Scientist: How does a binder grip a helix that mixes greasy side chains with charged ones, while also satisfying the backbone of a neighbouring loop? That is the problem at this site on a diguanylate cyclase from an unclassified Sphingomonas.

The target is: MTIRQPRWAFHAVPSASASGLWECDLATEQLIWSDGVYDLFGLPRGVAIDRAATLAQYVPESRIAMECHRVAAIRDKTGFTVDAQIRVDGAVRWIRIAAHVECIDGAAVRLRGAKYDVTLERSLIAA

The starting binder, a nanobody, is: EVQLVESGGGLVQAGGSLRLSCAASGFTFSSSNFYWYRQAPGKEREWVAAILSDGGTAYADSVKGRFTISRDNSKNTVYLQMNSLKPEDTAVYYCNVLIIGGGRPPADYWGQGTQVTVSS

Predicted starting complex, target first:
Amino acid sequence: MTIRQPRWAFHAVPSASASGLWECDLATEQLIWSDGVYDLFGLPRGVAIDRAATLAQYVPESRIAMECHRVAAIRDKTGFTVDAQIRVDGAVRWIRIAAHVECIDGAAVRLRGAKYDVTLERSLIAA
Amino acid sequence: EVQLVESGGGLVQAGGSLRLSCAASGFTFSSSNFYWYRQAPGKEREWVAAILSDGGTAYADSVKGRFTISRDNSKNTVYLQMNSLKPEDTAVYYCNVLIIGGGRPPADYWGQGTQVTVSS
């Protein structure tokens, strides 16, 4: 079954620089982060990444929304973009998560994407 | 072998209630996220609700406040309590799990569905 999702946000590559790039192997759920994503999550660069631990940094409503978008994208072999709140050193930060599904021989093998700090953008909207 | 078996569907008058069950087997239930979808005749399947392994829940706007998803890890069962049913809720309801990280490509599993019919 295919879930229809809008793709307009994904094909518009952001003009602002990404905080960093990331990948997720879908057979193992192993994550690879560029230095900017470590910085965004407040983790020492290069430490082993535990996906479950990084999920715990998400505010609960954001974690649920992100996981639901991720599942739909993997099922449909498409992509997603979602804004989410994470906690870093007791403070809340807005991030934008963009990803697409890489396929080999019709099988989904990896998520690849970027994460952005959008805290300033979100504060301007709220003002 | 992964299996999802839905039950609890039926015919109910508008304003009524039903509770759907999804019995799961063949994988680690407690670490999995579960989803309910529904499909009306001639329409695409649409997401209804989600429950994560930590108990977090989310709902489609069309069912918020009326439907409640829950899980019982001791019975390997996911539930969908549907209250204040409307004719628009008429559909086949499907339980779904997408297993990721099992040492193989993501594997998408669906139950065979249970019919819910809401008469006016």

Colleague: It needs nonpolar packing with well-placed polar partners. Every structure here, and every gain, loss or tie, is computed rather than measured. Numbering runs sequentially along each chain, not by an antibody scheme, and each round changes the running best, initially the starting binder.

Scientist: In the binder's CDR2, L52 rests against target I64 and E67, and D54 forms a salt bridge with target R63. Is L52V/D54E harmful or helpful?

Colleague: Very harmful, the predictions suggest. No reliable bound arrangement emerges. Valine shortens the nonpolar side chain and glutamate lengthens the acidic one, so either might spoil the fit.

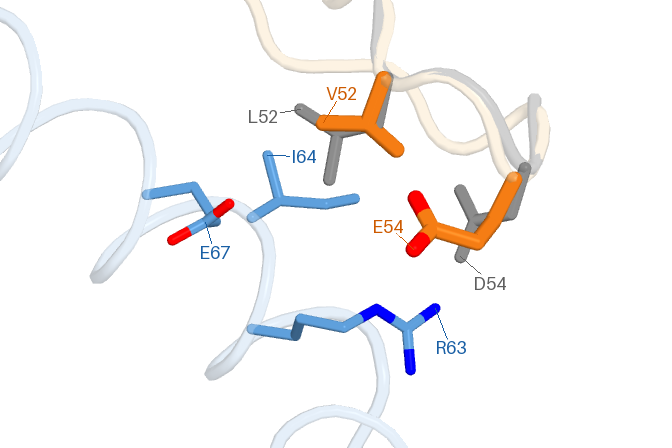
L52V/D54E overlaid on the earlier pose near target R63, I64 and E67, with old side chains gray, new ones orange and target residues blue. In every panel, a dashed line is a polar contact in that particular model; some don't hold up in repeat predictions, and the text doesn't count them.

Scientist: In CDR3, G101 makes a backbone hydrogen bond with target L26, and P105 touches target A107. Is G101S/P105G worth it?

Colleague: Probably not; binding is predicted to fall sharply, and the binder cannot be placed with confidence. The loop may need glycine's freedom at one point, proline's stiffness at the other, or both.

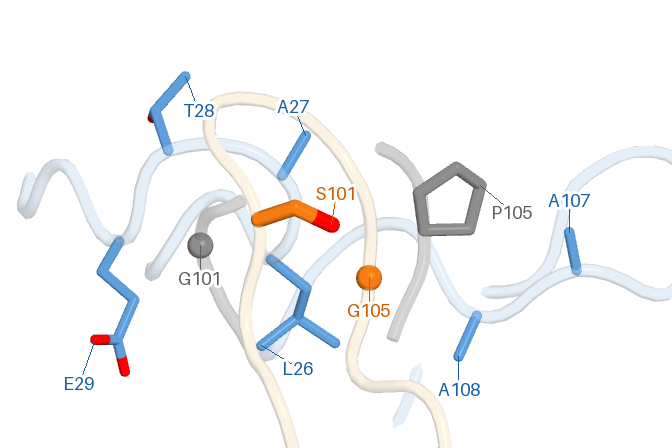
G101S/P105G on the earlier pose, near target L26, A27 and A107.

Scientist: Binder N33 only grazes target E67, as binder G56 does target I64. Tell me plainly whether N33A/G56K helps or harms.

Colleague: It harms predicted binding greatly, leaving no trustworthy pose. Alanine removes a polar group, while lysine adds bulk and positive charge near target R63. Either could be responsible.

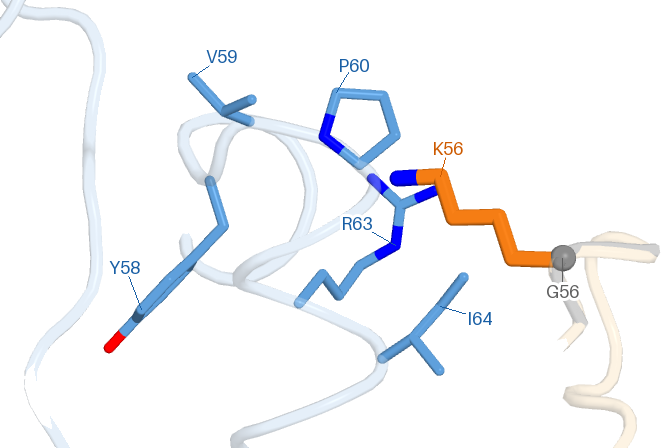
G56K on the earlier pose, near target P60, R63 and I64.

Scientist: Does G56F/I100L weaken binding? It replaces that same glycine, along with binder I100, which lies against target L26 and E29.

Colleague: Yes, predicted binding drops steeply, and the new contacts are uncertain. A ring may not fit where glycine sits, though this round cannot separate the changes.

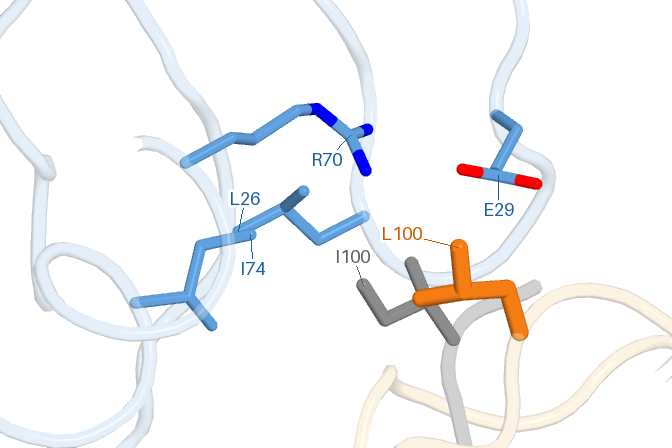
I100L on the earlier pose, among target L26, E29, R70 and I74.

Scientist: Binder Y35, in CDR1, leans on target V71. Sort Y35F/I100L into a bin: stronger binder, weaker binder, or no change.

Colleague: Roughly no change is predicted, so the running best stays. F35 still meets target V71, suggesting the hydroxyl is dispensable, and L100 shifts to target I74. Since leucine is tolerated here, G56F looks the likelier culprit in the previous round.

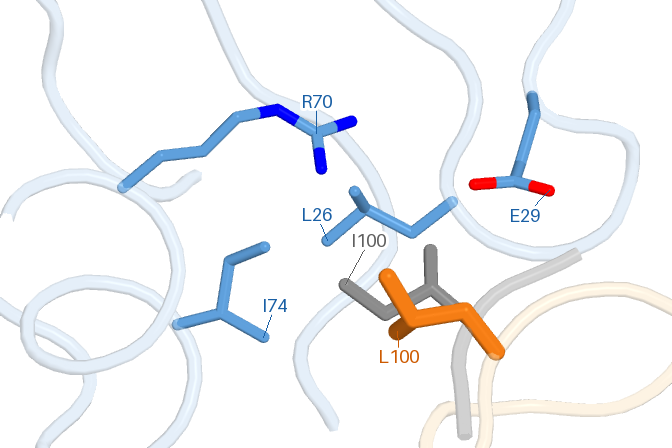
I100L with target L26, E29, R70 and I74.

Scientist: What consequence does I100K/R104V have? Binder I100 contacts target L26 and E29, whereas binder R104 just brushes target L26 and A27.

Colleague: Modelled binding becomes much weaker, with no convincing complex. Lysine might seem a partner for target E29, but losing isoleucine's packing, or putting a branched valine in the loop, may cost more.

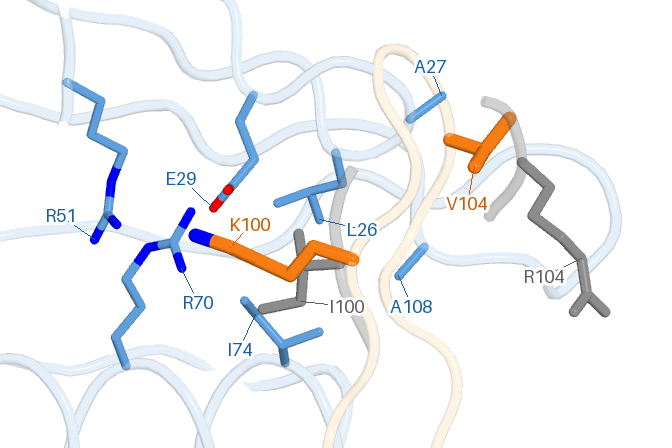
I100K/R104V on the earlier pose, near target L26, A27, E29 and I74.

Scientist: Binder D108 lies against target R75 and pairs with its charge, while binder L52 covers target I64 and E67. Is L52Y/D108N harmful or helpful?

Colleague: Severely harmful, apparently: the prediction settles on no dependable pose. Neutral asparagine cannot keep the salt bridge, and tyrosine may crowd the helix.

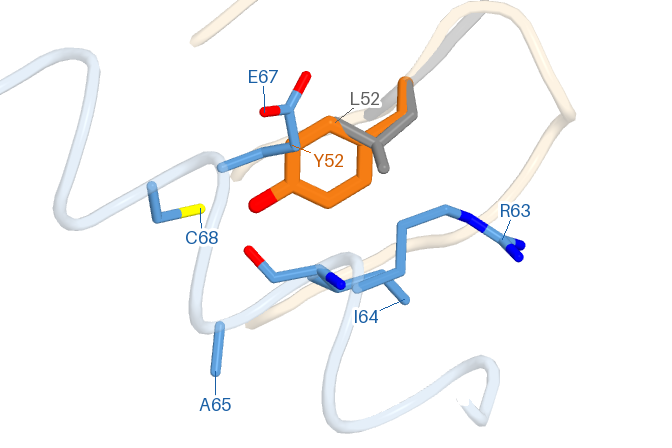
L52Y on the earlier pose, beside target R63, I64 and E67.

Scientist: Binder A58 sits against target I64, and binder G102 hydrogen-bonds to target A27, backbone to backbone. Is A58G/G102N worth making?

Colleague: Probably, yes. A large gain is predicted, and this becomes the running best. N102 keeps the backbone bond, G58 hardly reaches target I64, and the binder's framework W47 now meets target C68. Binder G101 loses its bond to target L26, and binder P106 its contact with target A108. The nanobody may be settling differently on the helix, but neither change can take the credit alone.

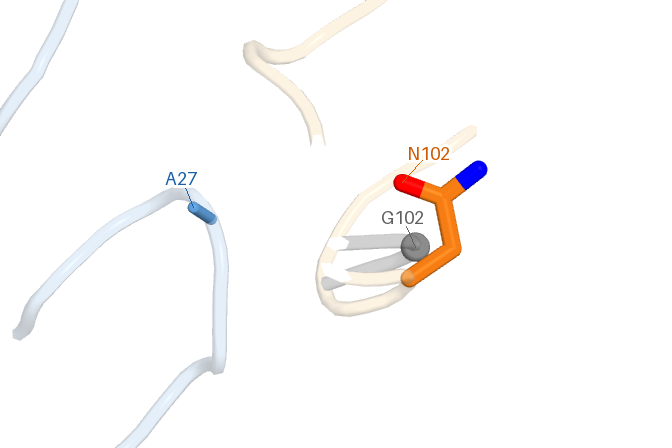
G102N beside target A27.

Scientist: Binder F34 has no lasting target contact, and binder T57 only skims target I64. Plainly, does F34M/T57A help or harm?

Colleague: It helps predicted binding, and both changes carry forward. M34 still lacks a steady contact and A57 still skims target I64, so their contacts don't explain the gain. Binder G101 regains its bond to target L26, perhaps through an indirect adjustment.

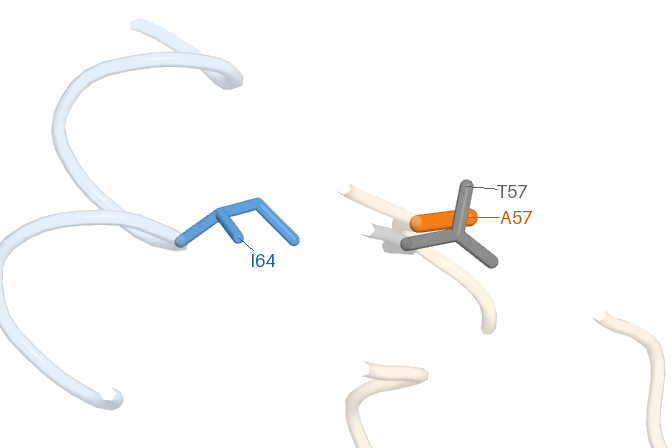
T57A beside target I64.

Scientist: Binder Y35 now covers target C68 and V71, while binder G56 remains at the fringe of target I64. Does Y35D/G56K weaken binding?

Colleague: Yes, by a wide margin in the prediction. D35 makes no steady contact, and K56 reaches target P60 but sits close to the positive target R63. Lost aromatic packing and charge repulsion are both plausible causes.

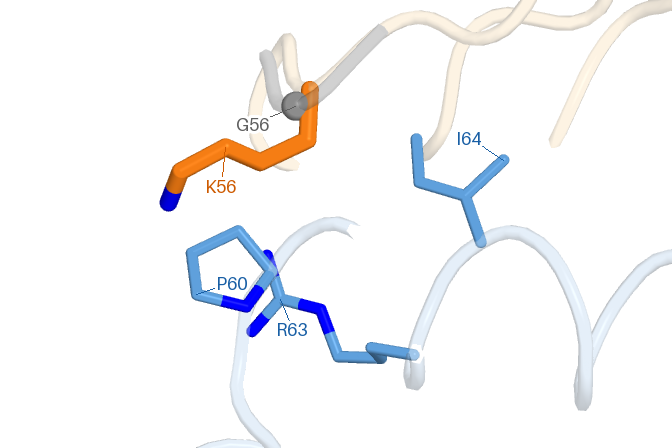
G56K with target P60, R63 and I64.

Scientist: In CDR3, L98 nestles against target V71 and I74. Which bin does L98M belong in: stronger, weaker or unchanged?

Colleague: Stronger, as modelled, and it joins the running best. M98 keeps both contacts and adds target R75. This change comes alone, so the gain is its own, probably because the longer, flexible side chain reaches further along the helix.

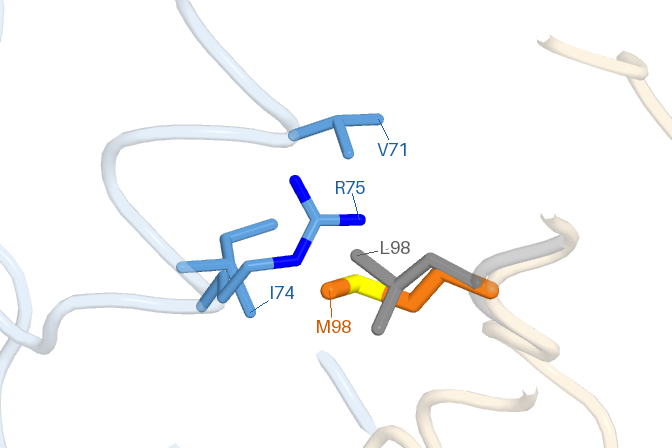
L98M with target V71, I74 and R75.

Scientist: Binder D54 pairs with target R63, and binder G101 bonds to the backbone of target L26. What does D54Y/G101R do to binding?

Colleague: It is expected to become far weaker, with no credible placement of the binder. Tyrosine gives up the salt bridge, and arginine may distort the glycine-rich loop.

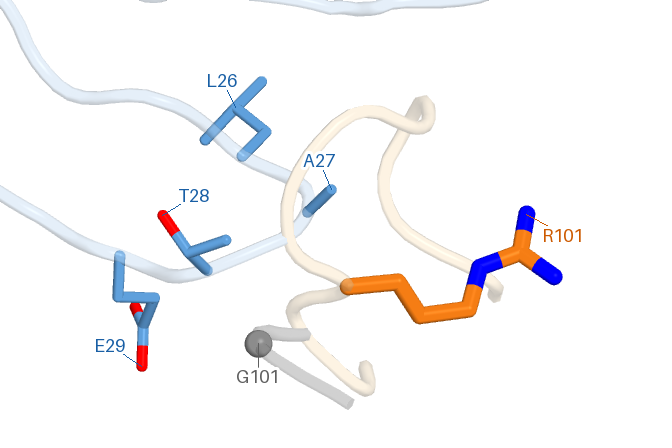
G101R on the earlier pose, near target L26, A27, T28 and E29.

Scientist: Binder G103 bonds to the backbone of target A27, and binder P106 rests on target L26 and I74. Is G103Y/P106V harmful or helpful?

Colleague: Very harmful, by prediction, and the pose is too uncertain to read contacts from. Glycine and proline both have unusual backbone preferences, so either replacement could reshape CDR3.

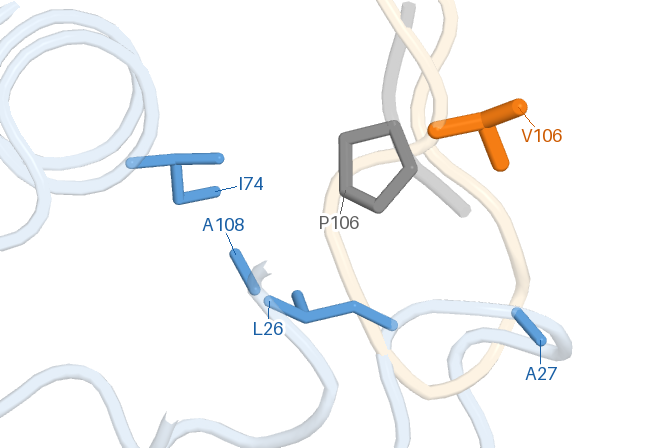
P106V on the earlier pose, near target L26, A27, I74 and A108.

Scientist: What about G101Y alone, at the glycine that bonds to target L26? Worth it?

Colleague: Probably not; a large loss is predicted, with no well-defined complex. Here one change is enough. Tyrosine has the same backbone bonding groups, so I infer a problem of space or backbone geometry. That also fits the rounds with serine and arginine here.

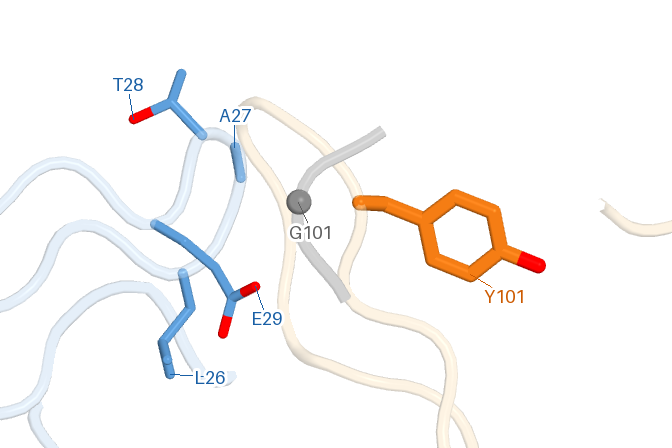
G101Y on the earlier pose, near target L26, A27, T28 and E29.

Scientist: Binder D54 holds target R63, and binder N102 bonds to the backbone of target A27. Tell me whether D54R/N102T helps or harms.

Colleague: It harms computed binding badly, and no reliable pose remains. Arginine would turn attraction to target R63 into repulsion, and branched threonine might strain the loop.

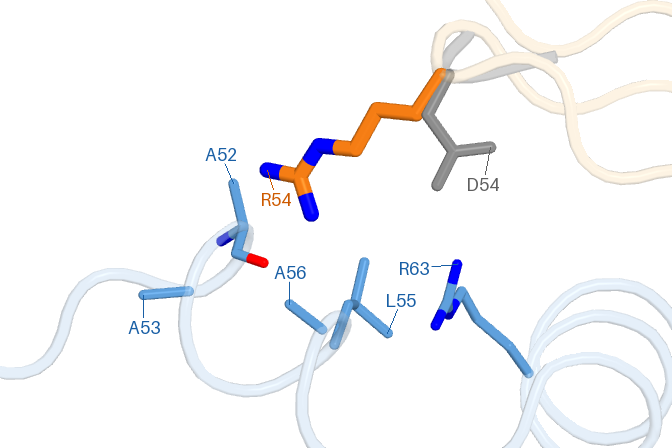
D54R on the earlier pose, near target L55, A56 and R63.

Scientist: Which design comes out best overall?

Colleague: The one carrying F34M/T57A/A58G/L98M/G102N. It is predicted to bind far better than the start, with a confidently modelled interface.

Its sequence is: EVQLVESGGGLVQAGGSLRLSCAASGFTFSSSNMYWYRQAPGKEREWVAAILSDGGAGYADSVKGRFTISRDNSKNTVYLQMNSLKPEDTAVYYCNVMIIGNGRPPADYWGQGTQVTVSS

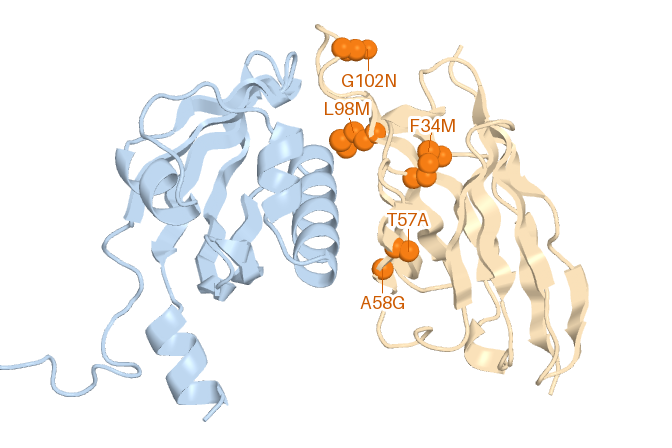
The whole final complex, with the target pale blue, the binder pale orange and side chains that differ from the start as orange spheres.

Scientist: So what does this target want from a binder?

Colleague: Along the helix, the predictions favor nonpolar cover: binder L52 on target I64, aromatic binder residues 35 and 47 around target C68 and V71, and a binder methionine at 98 spanning target V71, I74 and R75. The helix's charges get polar partners. Target R63 takes binder D54, target E67 takes binder N33, and target R75 takes binder D108, Y37 and N96, with binder W110 lying against it.

At the target's L26 and A27, they favor backbone hydrogen bonds from binder residues 101 to 103, flanked by nonpolar binder I100 and P106. Glycine at binder 58 and asparagine at 102 are supported only as a pair, as are methionine at 34 and alanine at 57.

The clearest thing to avoid is replacing binder G101. Less certainly, because those changes come in pairs, the predictions disfavor removing the binder's acids at 54 and 108, resizing L52, adding bulk at 56, putting charge at 35 or 100, or giving up the CDR3 prolines.